Student: A phenylalanine sits on a strand of this MutT/NUDIX family protein, with charged residues nearby. How does a nanobody fit such a site?

The target sequence: MTSKNRAALIIIDDSKILLVHRFKNGEEYYVFPGGGIEEGESVEDAATREAKEETGLDVTISKKIWENKNNDRIEYYFLVDKFSGELATEIGGPEQKTQSADNVYRLEWVVIDKIKDLKLLPEEIKLKLLKNYQSGSLV

The starting nanobody: QVQLQESGGGLVQPGGSLRLSCAASGDISSIRVYGWYRQSPGKQRELVATIWDDTVINHVYSVKGRFTISRENAKNAWYLQMNSLKPEDTGVYYCHAYFRGGSQSWGQGTQVTVSS

A model of the two together, with the target as the first chain:
């Protein structure tokens, strides 16, 4: 067991959501910002820490809204109530590995109505996002 | 088949500047990441900088602020502007393209020598 559970963030500003756009191993896709939960860390603390590390933003968590099982790990999705600060120009944790030409990524604000046309992973969470945004449930 | 050709290398004094160019021939429509690598004497080849759409990524900290990768959409070309050159920047510079689907193309390399 080398996989940590994951805390990921739903950060919405107006009609846009903050996503990580990746090109990795010849494939292009989007994921939610987030990262691994450390030993002894609450899932909410992990979400706040990962938001700062991955996006540069200071966030206030509203609630854990979704979970997703991915093989041997659980991924927790946290709706962000409010945030402040400026987006980081580089994505990475405290120990940044050398990026390569086959592993590049950037933060993007994406109009939520357009995510149906994107490869946003995991698909199950993408569908929940679309459904709950259209119904007004996210705010 | 995409073929890459570097130009712009040469001998320059410390503090000087060079602009490397990479010209691509063939179907470039699936290139997603454009790059420059370098190989210094006695060292392994290292990735210097990449550009993905308009996003620039600097991969060697010591060249940050001195080297700038750029791409021109109307031309099948991308560039490495190298300013404030130092002897440790000496090496063979290779342009590189990473394609959707995982294939790659490399140039033959151009020598950059920074010597007083």
């Amino acid at each position: 067991m080398t996989s940590k559970n994951r805390a990921a963030l739903i950060i919405i500003d107006d009609s846009k959501i903050l996503l990580v756009h990746r090109f990795k191993n010849g494939e292009e896709y989007y994921v939610f910002p987030g990262g691994g939960i450390e030993e002894g860390e609450s899932v909410e603390d992990a979400a706040t820490r990962e938001a700062k590390e991955e996006t540069g933003l200071d966030v206030t968590i509203s609630k854990k809204i979704w979970e997703n099982k991915n093989n041997d790990r659980i991924e927790y999705y946290f709706l962000v109530d409010k945030f402040s600060g400026e987006l980081a120009t580089e994505i990475g944790g405290p120990e940044q590995k050398t990026q390569s030409a086959d592993n590049v990524y950037r933060l993007e604000w994406v109009v939520i109505d357009k995510i149906k046309d994107l490869k946003l992973l995991p698909e199950e969470i993408k569908l929940k996002l679309l459904k709950n945004y259209q119904s007004g449930s996210l705010v | 088949q995409v073929q890459l050709q570097e130009s712009g290398g040469g001998l320059v004094q410390p503090g000087g500047s060079l602009r490397l160019s990479c010209a691509a021939s063939g179907d470039i429509s699936s290139i997603r990441v454009y790059g420059w690598y370098r190989q210094s004497p006695g060292k392994q080849r290292e990735l210097v900088a990449t550009i993905w759409d308009d996003t620039v990524i600097n991969h060697v900290y010591s060249v940050k602020g001195r080297f700038t990768i750029s791409r021109e959409n109307a031309k099948n070309a991308w560039y490495l502007q190298m300013n404030s050159l130092k002897p440790e920047d000496t090496g063979v510079y290779y342009c590189h393209a990473y394609f959707r689907g995982g294939s790659q193309s490399w140039g033959q390399g151009t020598q950059v020598t920074v010597s007083s």

Tutor: That ring is the target's Phe23, and the binder's Arg32, Val33, Trp52 and Tyr98 all rest against it. Numbering is sequential along each chain, not by an antibody scheme. Every structure and binding effect here is computed, not measured, and may be mistaken.

Student: The first trial is N58Q/R100L. The binder's Asn58, in CDR2, has no steady contact, while Arg100, in CDR3, grazes the target's Phe23, Gly26 and Glu28.

Tutor: The pair is predicted to stabilize the complex and becomes the parent sequence. Gln58 brushes the target's Gln99, and Leu100 keeps the same light contacts. The binder's Leu47 and His59 actually lose some, so the contacts don't explain the gain.

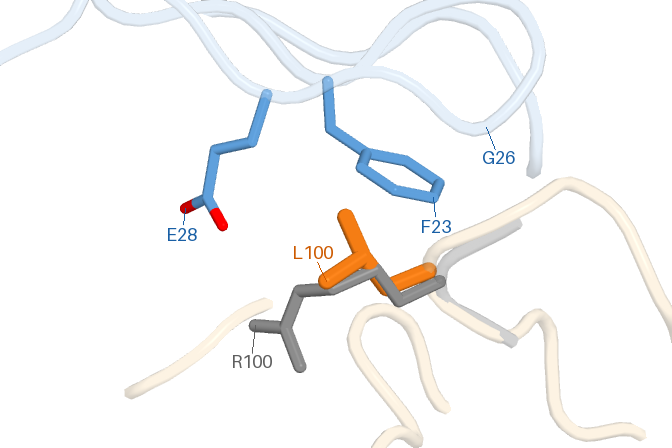
R100L beside the target's Phe23, Gly26 and Glu28, with the old side chain gray, the new one orange and target residues blue. Each close-up shows one of several predicted models, with close polar atoms joined by dashes; the discussion ignores those that don't recur across predictions.

Student: What about Q58R/L100V, replacing those same lightly touching residues?

Tutor: That is predicted to destabilize the complex greatly. Arg58 only skims the target, Val100 touches what leucine did, and the binder's His59 leaves the target's Gln99. That loss may contribute.

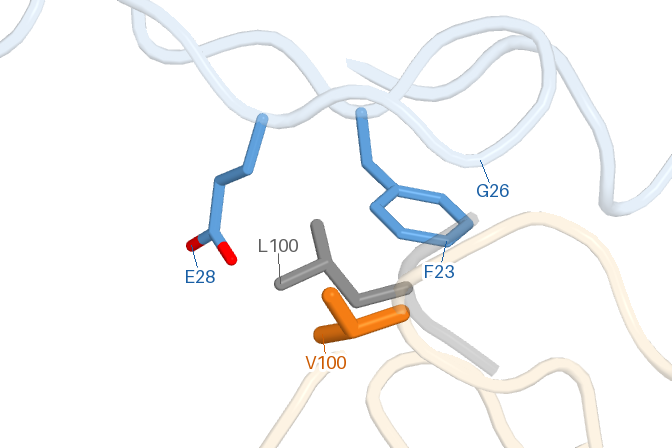
L100V near the target's Phe23, Gly26 and Glu28.

Student: And L100Q/G102F? In CDR3, Leu100 skims the target's Phe23, Gly26 and Glu28, and Gly102 just reaches its Gly26.

Tutor: Strong destabilization is predicted. Phe102 meets the target's Glu27, but the pose shifts, and the binder's Val33 and Thr50 lose the target's Ala101. The added ring may displace the binder.

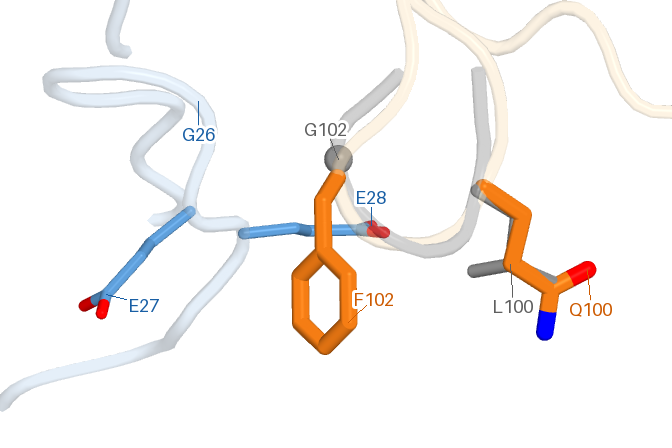
G102F/L100Q near the target's Gly26, Glu27 and Glu28, with the old binder laid onto the new pose.

Student: Next is W52M/H96G. Trp52, in CDR2, lies against the target's His21, Arg22, Phe23, Val104, Tyr105 and Arg106, with a backbone hydrogen bond to the last. His96, in CDR3, grazes the target's Ala101.

Tutor: These are predicted to destabilize the complex severely, and no reliable pose emerges. Methionine probably cannot cover the surface that a broad indole does, though H96G may share the blame.

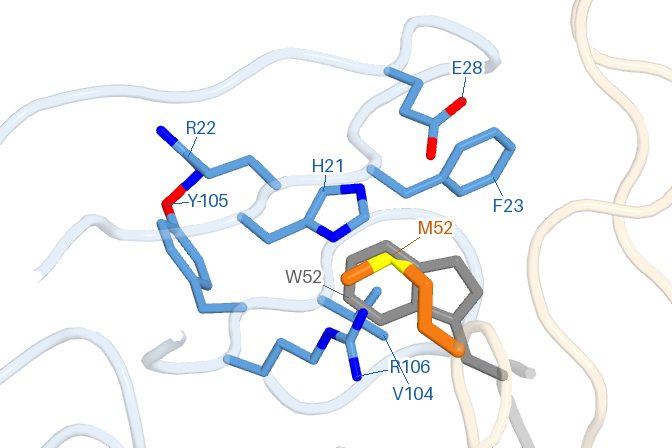
W52M among the target's His21, Phe23, Tyr105 and Arg106.

Student: How does T55Q/L100M fare? Thr55, in CDR2, lightly touches the target's Arg106, and Leu100 its Phe23, Gly26 and Glu28.

Tutor: The prediction is a less stable complex. Gln55 settles against Arg106 and Met100 against Phe23, but the binder's Thr50 loses the target's Ala101. Closer local packing may cost fit elsewhere.

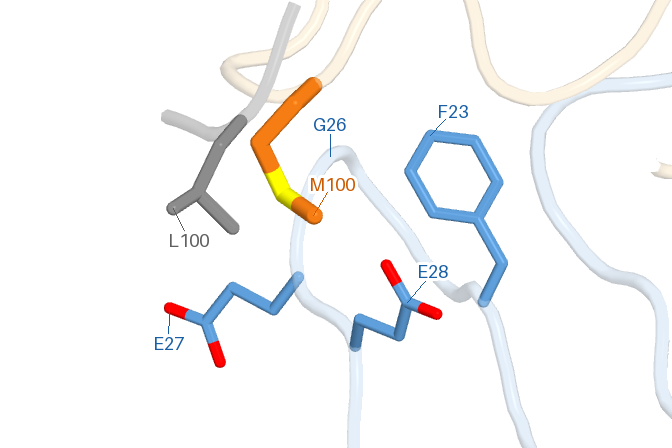
L100M near the target's Phe23, Gly26, Glu27 and Glu28.

Student: W52E/F99R replaces the tryptophan spanning the target's strands and CDR3's Phe99, which brushes the target's Phe23 and Gly26.

Tutor: It is predicted to destabilize the complex heavily, leaving no trustworthy pose. Glutamate might seem to suit the target's Arg106, but it probably cannot replace the ring's packing. F99R's share is unknown.

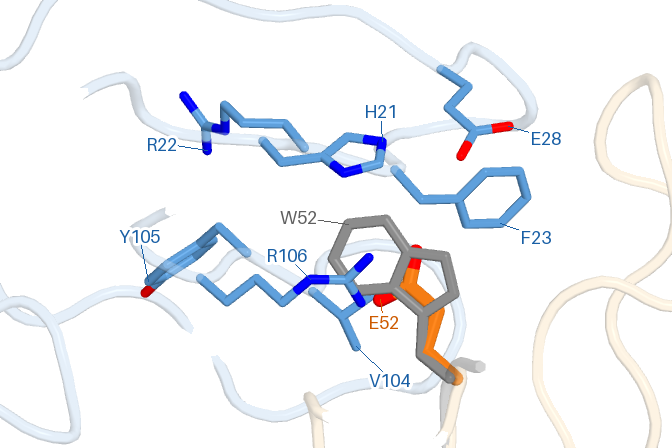
W52E laid onto the earlier pose, near the target's His21, Phe23, Tyr105 and Arg106.

Student: What of T55K/G101V? Thr55 skims the target's Arg106, and CDR3's Gly101 shares a backbone hydrogen bond with the target's Gly26.

Tutor: A large loss of stability is predicted. Val101 keeps that bond, while Lys55 lies against Arg106 and the binder's His59 loses the target's Gln99. Like charges may repel, and branched valine may strain the loop.

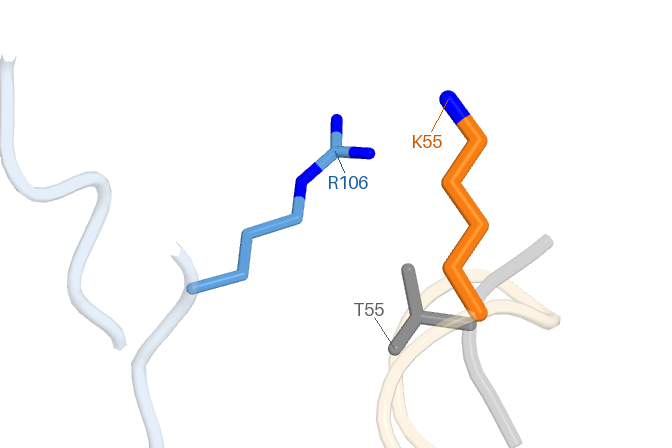
T55K beside the target's Arg106.

Student: Then I57A/Y98F. Ile57, in CDR2, rests on the target's Val104, and Tyr98, in CDR3, on its Phe23, Ala101 and Asp102.

Tutor: Together they are predicted to stabilize the complex, giving a new parent sequence. The pose shifts: Ala57 has no steady contact, and Phe98 meets Phe23 and Val104. The binder's Tyr37 gains the target's Ala101, Leu47 gains its Ile91, and Asp54 forms a salt bridge with its Arg106, although some contacts go, including the Arg32 salt bridge to the target's Glu28. Shedding bulk and a hydroxyl may let the binder settle better.

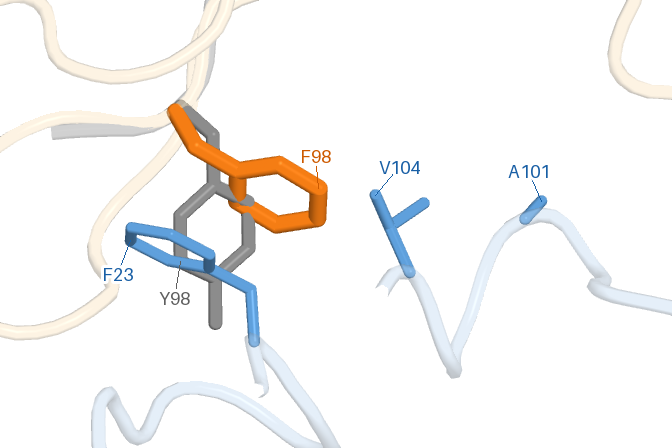
Y98F near the target's Phe23, Ala101 and Val104, with the old binder laid onto the new pose.

Student: And T55G/V56L, in CDR2? Thr55 now has no lasting contact, and Val56 just reaches the target's Arg106.

Tutor: This is predicted to stabilize the complex and is carried forward as the parent sequence. Gly55 stays clear of the target, while Leu56 lies against Arg106. Leucine may cover the nonpolar part of the arginine, with glycine perhaps easing the turn.

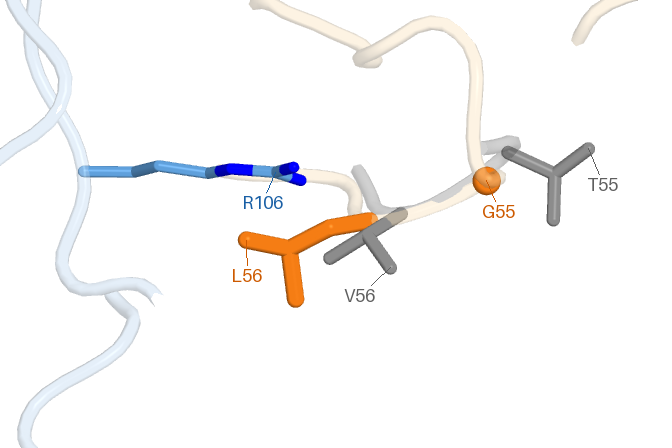
V56L/T55G beside the target's Arg106.

Student: What about S30G/L100P? Ser30, in CDR1, has no steady contact, and Leu100 now only brushes the target's Glu28.

Tutor: Predicted stability is essentially unchanged, so the parent sequence stays. Gly30 makes no steady contact and Pro100 still brushes Glu28, suggesting that neither original side chain contributes much here.

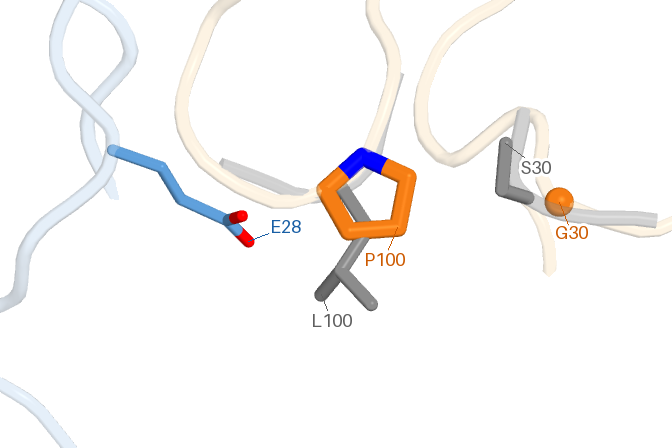
L100P/S30G with the target's Glu28.

Student: L100E/G102R changes that same leucine and Gly102, which skims the target's Phe23, Gly26, Glu27 and Glu28.

Tutor: It is predicted to destabilize the complex sharply. Glu100 loses contact and Arg102 presses on Gly26. The binder's Gly101 loses the hydrogen bonds it now makes to Glu28, and Gln58 its bond to the target's Thr89. Crowding, or repulsion between glutamates, could be responsible.

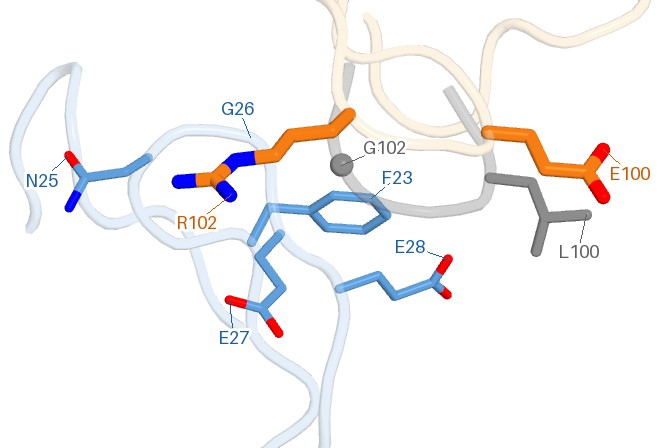
G102R/L100E near the target's Phe23, Gly26, Glu27 and Glu28.

Student: And Q58L/F99I? Gln58 hydrogen-bonds to the backbone of the target's Thr89 and rests on its Ile91, while the binder's Phe99 grazes the target's Phe23 and Glu28.

Tutor: These are predicted to destabilize the complex. Ile99 keeps the light contacts. Leu58 touches Thr89 and Ile91, but its side chain cannot hydrogen-bond, a plausible cause of the loss.

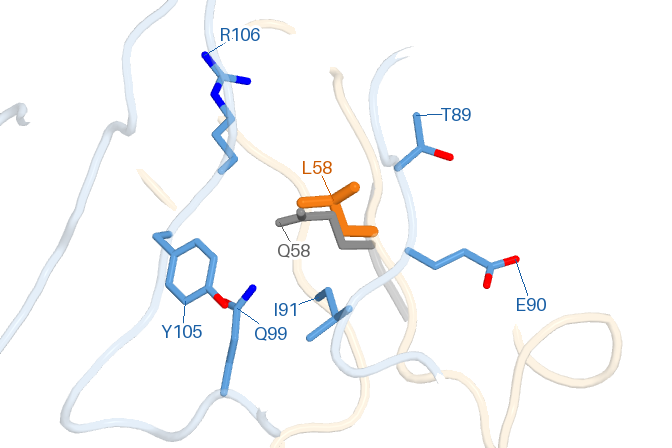
Q58L near the target's Thr89, Glu90 and Ile91.

Student: Next, V33E/F98W. Val33, in CDR1, sits against the target's Phe23, and Phe98 against its Phe23 and Val104.

Tutor: The complex is predicted to be far less stable. Glu33 only skims those residues, Trp98 extends to the target's Gly26, and Gly101's backbone pairing with the target's Glu28 disappears. This nonpolar patch may dislike the charge, the larger ring, or both.

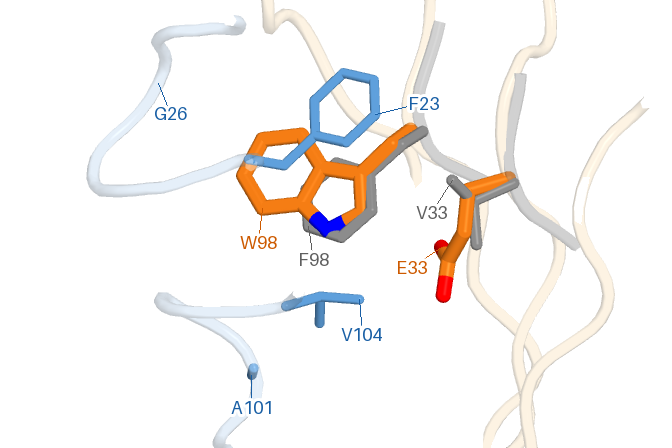
F98W/V33E near the target's Phe23, Gly26 and Val104.

Student: How about W52Q/G101H? Trp52 covers the target's His21, Phe23, Tyr105 and Arg106, and Gly101 bonds through its backbone to the target's Glu28.

Tutor: Major destabilization is predicted, without a dependable pose. As with methionine and glutamate, losing the indole is a likely cause, though histidine may also disturb CDR3.

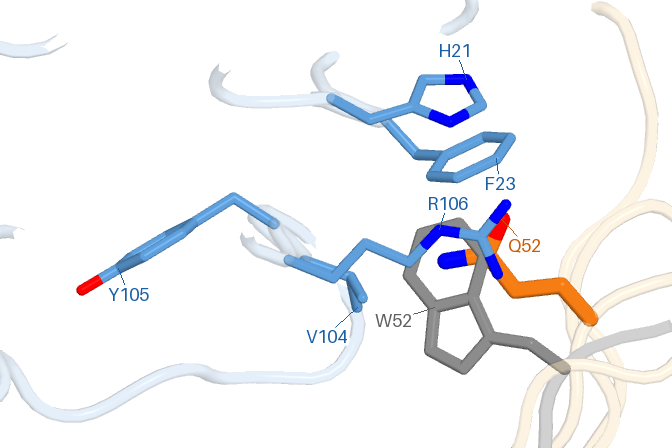
W52Q among the target's His21, Phe23, Tyr105 and Arg106.

Student: What does R32L/A57F do? Arg32, in CDR1, lies on the target's Phe23 and again forms a salt bridge with its Glu28. Ala57 grazes the target's Glu90.

Tutor: It is predicted to destabilize the complex greatly. Leu32 keeps Phe23 but cannot pair with Glu28, and Phe57 meets the target's Thr89. The backbone bonding of Gly101 to Glu28 and Gln58's bond to Thr89 go, as does the binder's Tyr61 contact with the target's Gly93. Lost charge and added bulk may both matter.

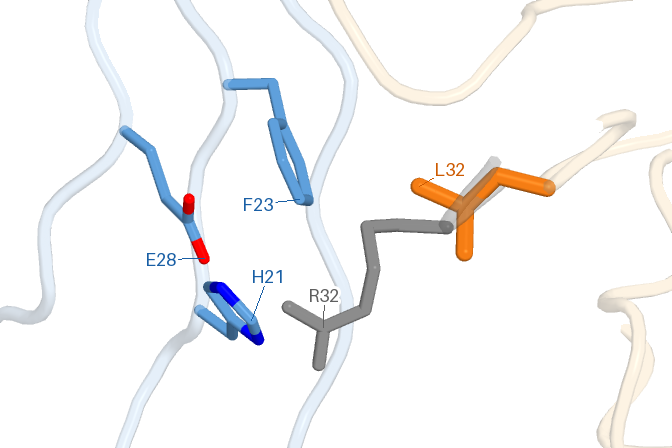
R32L near the target's His21, Phe23 and Glu28.

Student: And D54I/G102L? Asp54, in CDR2, pairs with the target's Arg106, and Gly102 skims the target's Phe23 and Gly26 to Glu28.

Tutor: A steep drop in stability is predicted, and the pose becomes uncertain. Isoleucine cannot make the salt bridge, and leucine may crowd a spot suited to glycine.

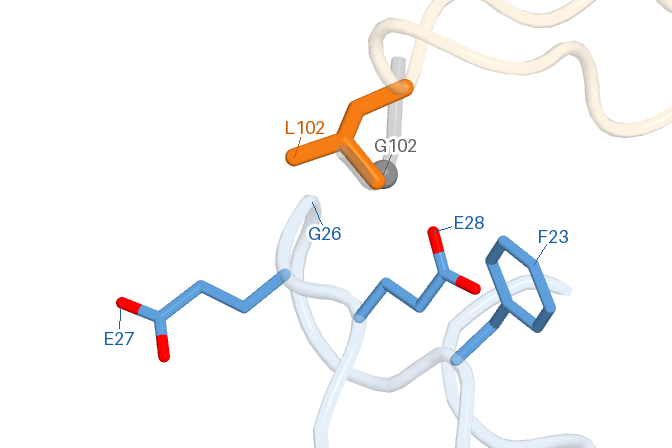
G102L near the target's Phe23, Gly26, Glu27 and Glu28.

Student: G101Y/G102W replaces both CDR3 glycines, one bonded to the target's Glu28, the other skimming the surface beside it.

Tutor: That is predicted to destabilize the complex severely. Tyr101 has no steady contact, Trp102 rests on the target's Gly26, and Gln58 loses its bond to the target's Thr89. The rings probably keep the backbone from approaching closely.

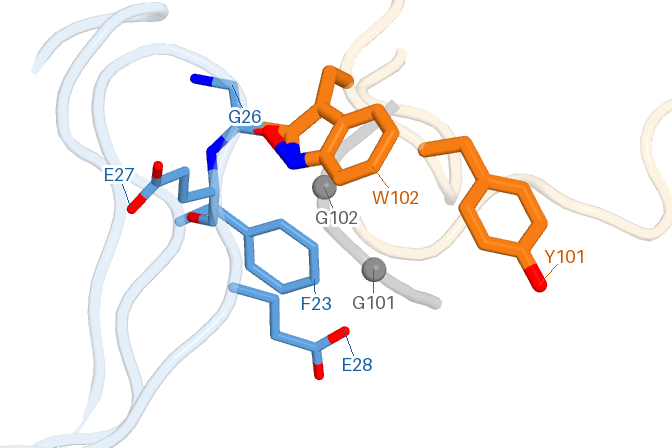
G102W/G101Y near the target's Phe23, Gly26, Glu27 and Glu28.

Student: Which design comes out best overall?

Tutor: The one carrying N58Q/T55G/V56L/I57A/Y98F/R100L. It is predicted to form a far more stable complex than the starting nanobody, with a confidently modelled interface.

Its sequence: QVQLQESGGGLVQPGGSLRLSCAASGDISSIRVYGWYRQSPGKQRELVATIWDDGLAQHVYSVKGRFTISRENAKNAWYLQMNSLKPEDTGVYYCHAFFLGGSQSWGQGTQVTVSS

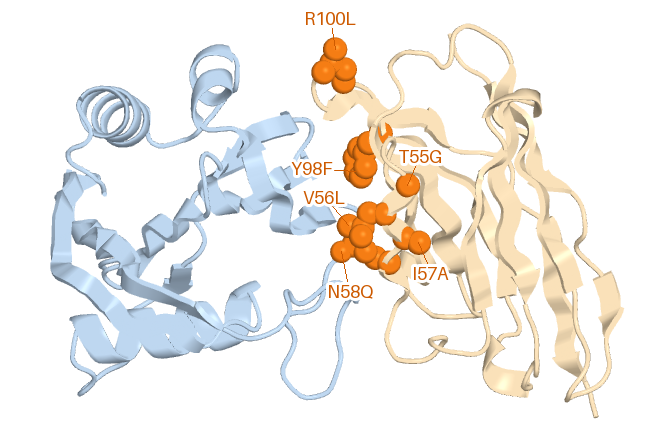
The whole final complex, with the target pale blue, the binder pale orange and side chains that differ from the start as orange spheres.

Student: So what does this target want from a binder?

Tutor: Substitutions came in pairs, so individual roles are inferred. The predictions favor nonpolar cover for the target's Phe23 from the binder's Val33, Trp52 and Phe98, with the tryptophan also spanning the target's His21, Tyr105 and Arg106. They favor Arg32 opposite the target's Glu28, and acidic Asp54 with aliphatic Leu56 at its Arg106.

Along the target's loop from Thr89 to Pro94, they favor a hydrogen-bonding side chain such as the binder's Gln58, backbone bonds from His59 and Tyr61, and packing on Ile91 from framework Leu47 and Val60. Binder positions 55 and 57 seem best kept small, and 101 and 102 as glycine, letting the CDR3 backbone reach Glu28.

The predictions disfavor replacing Trp52, adding charge at binder position 33, placing lysine beside the target's Arg106, and trading salt bridges or hydrogen bonds for bulk.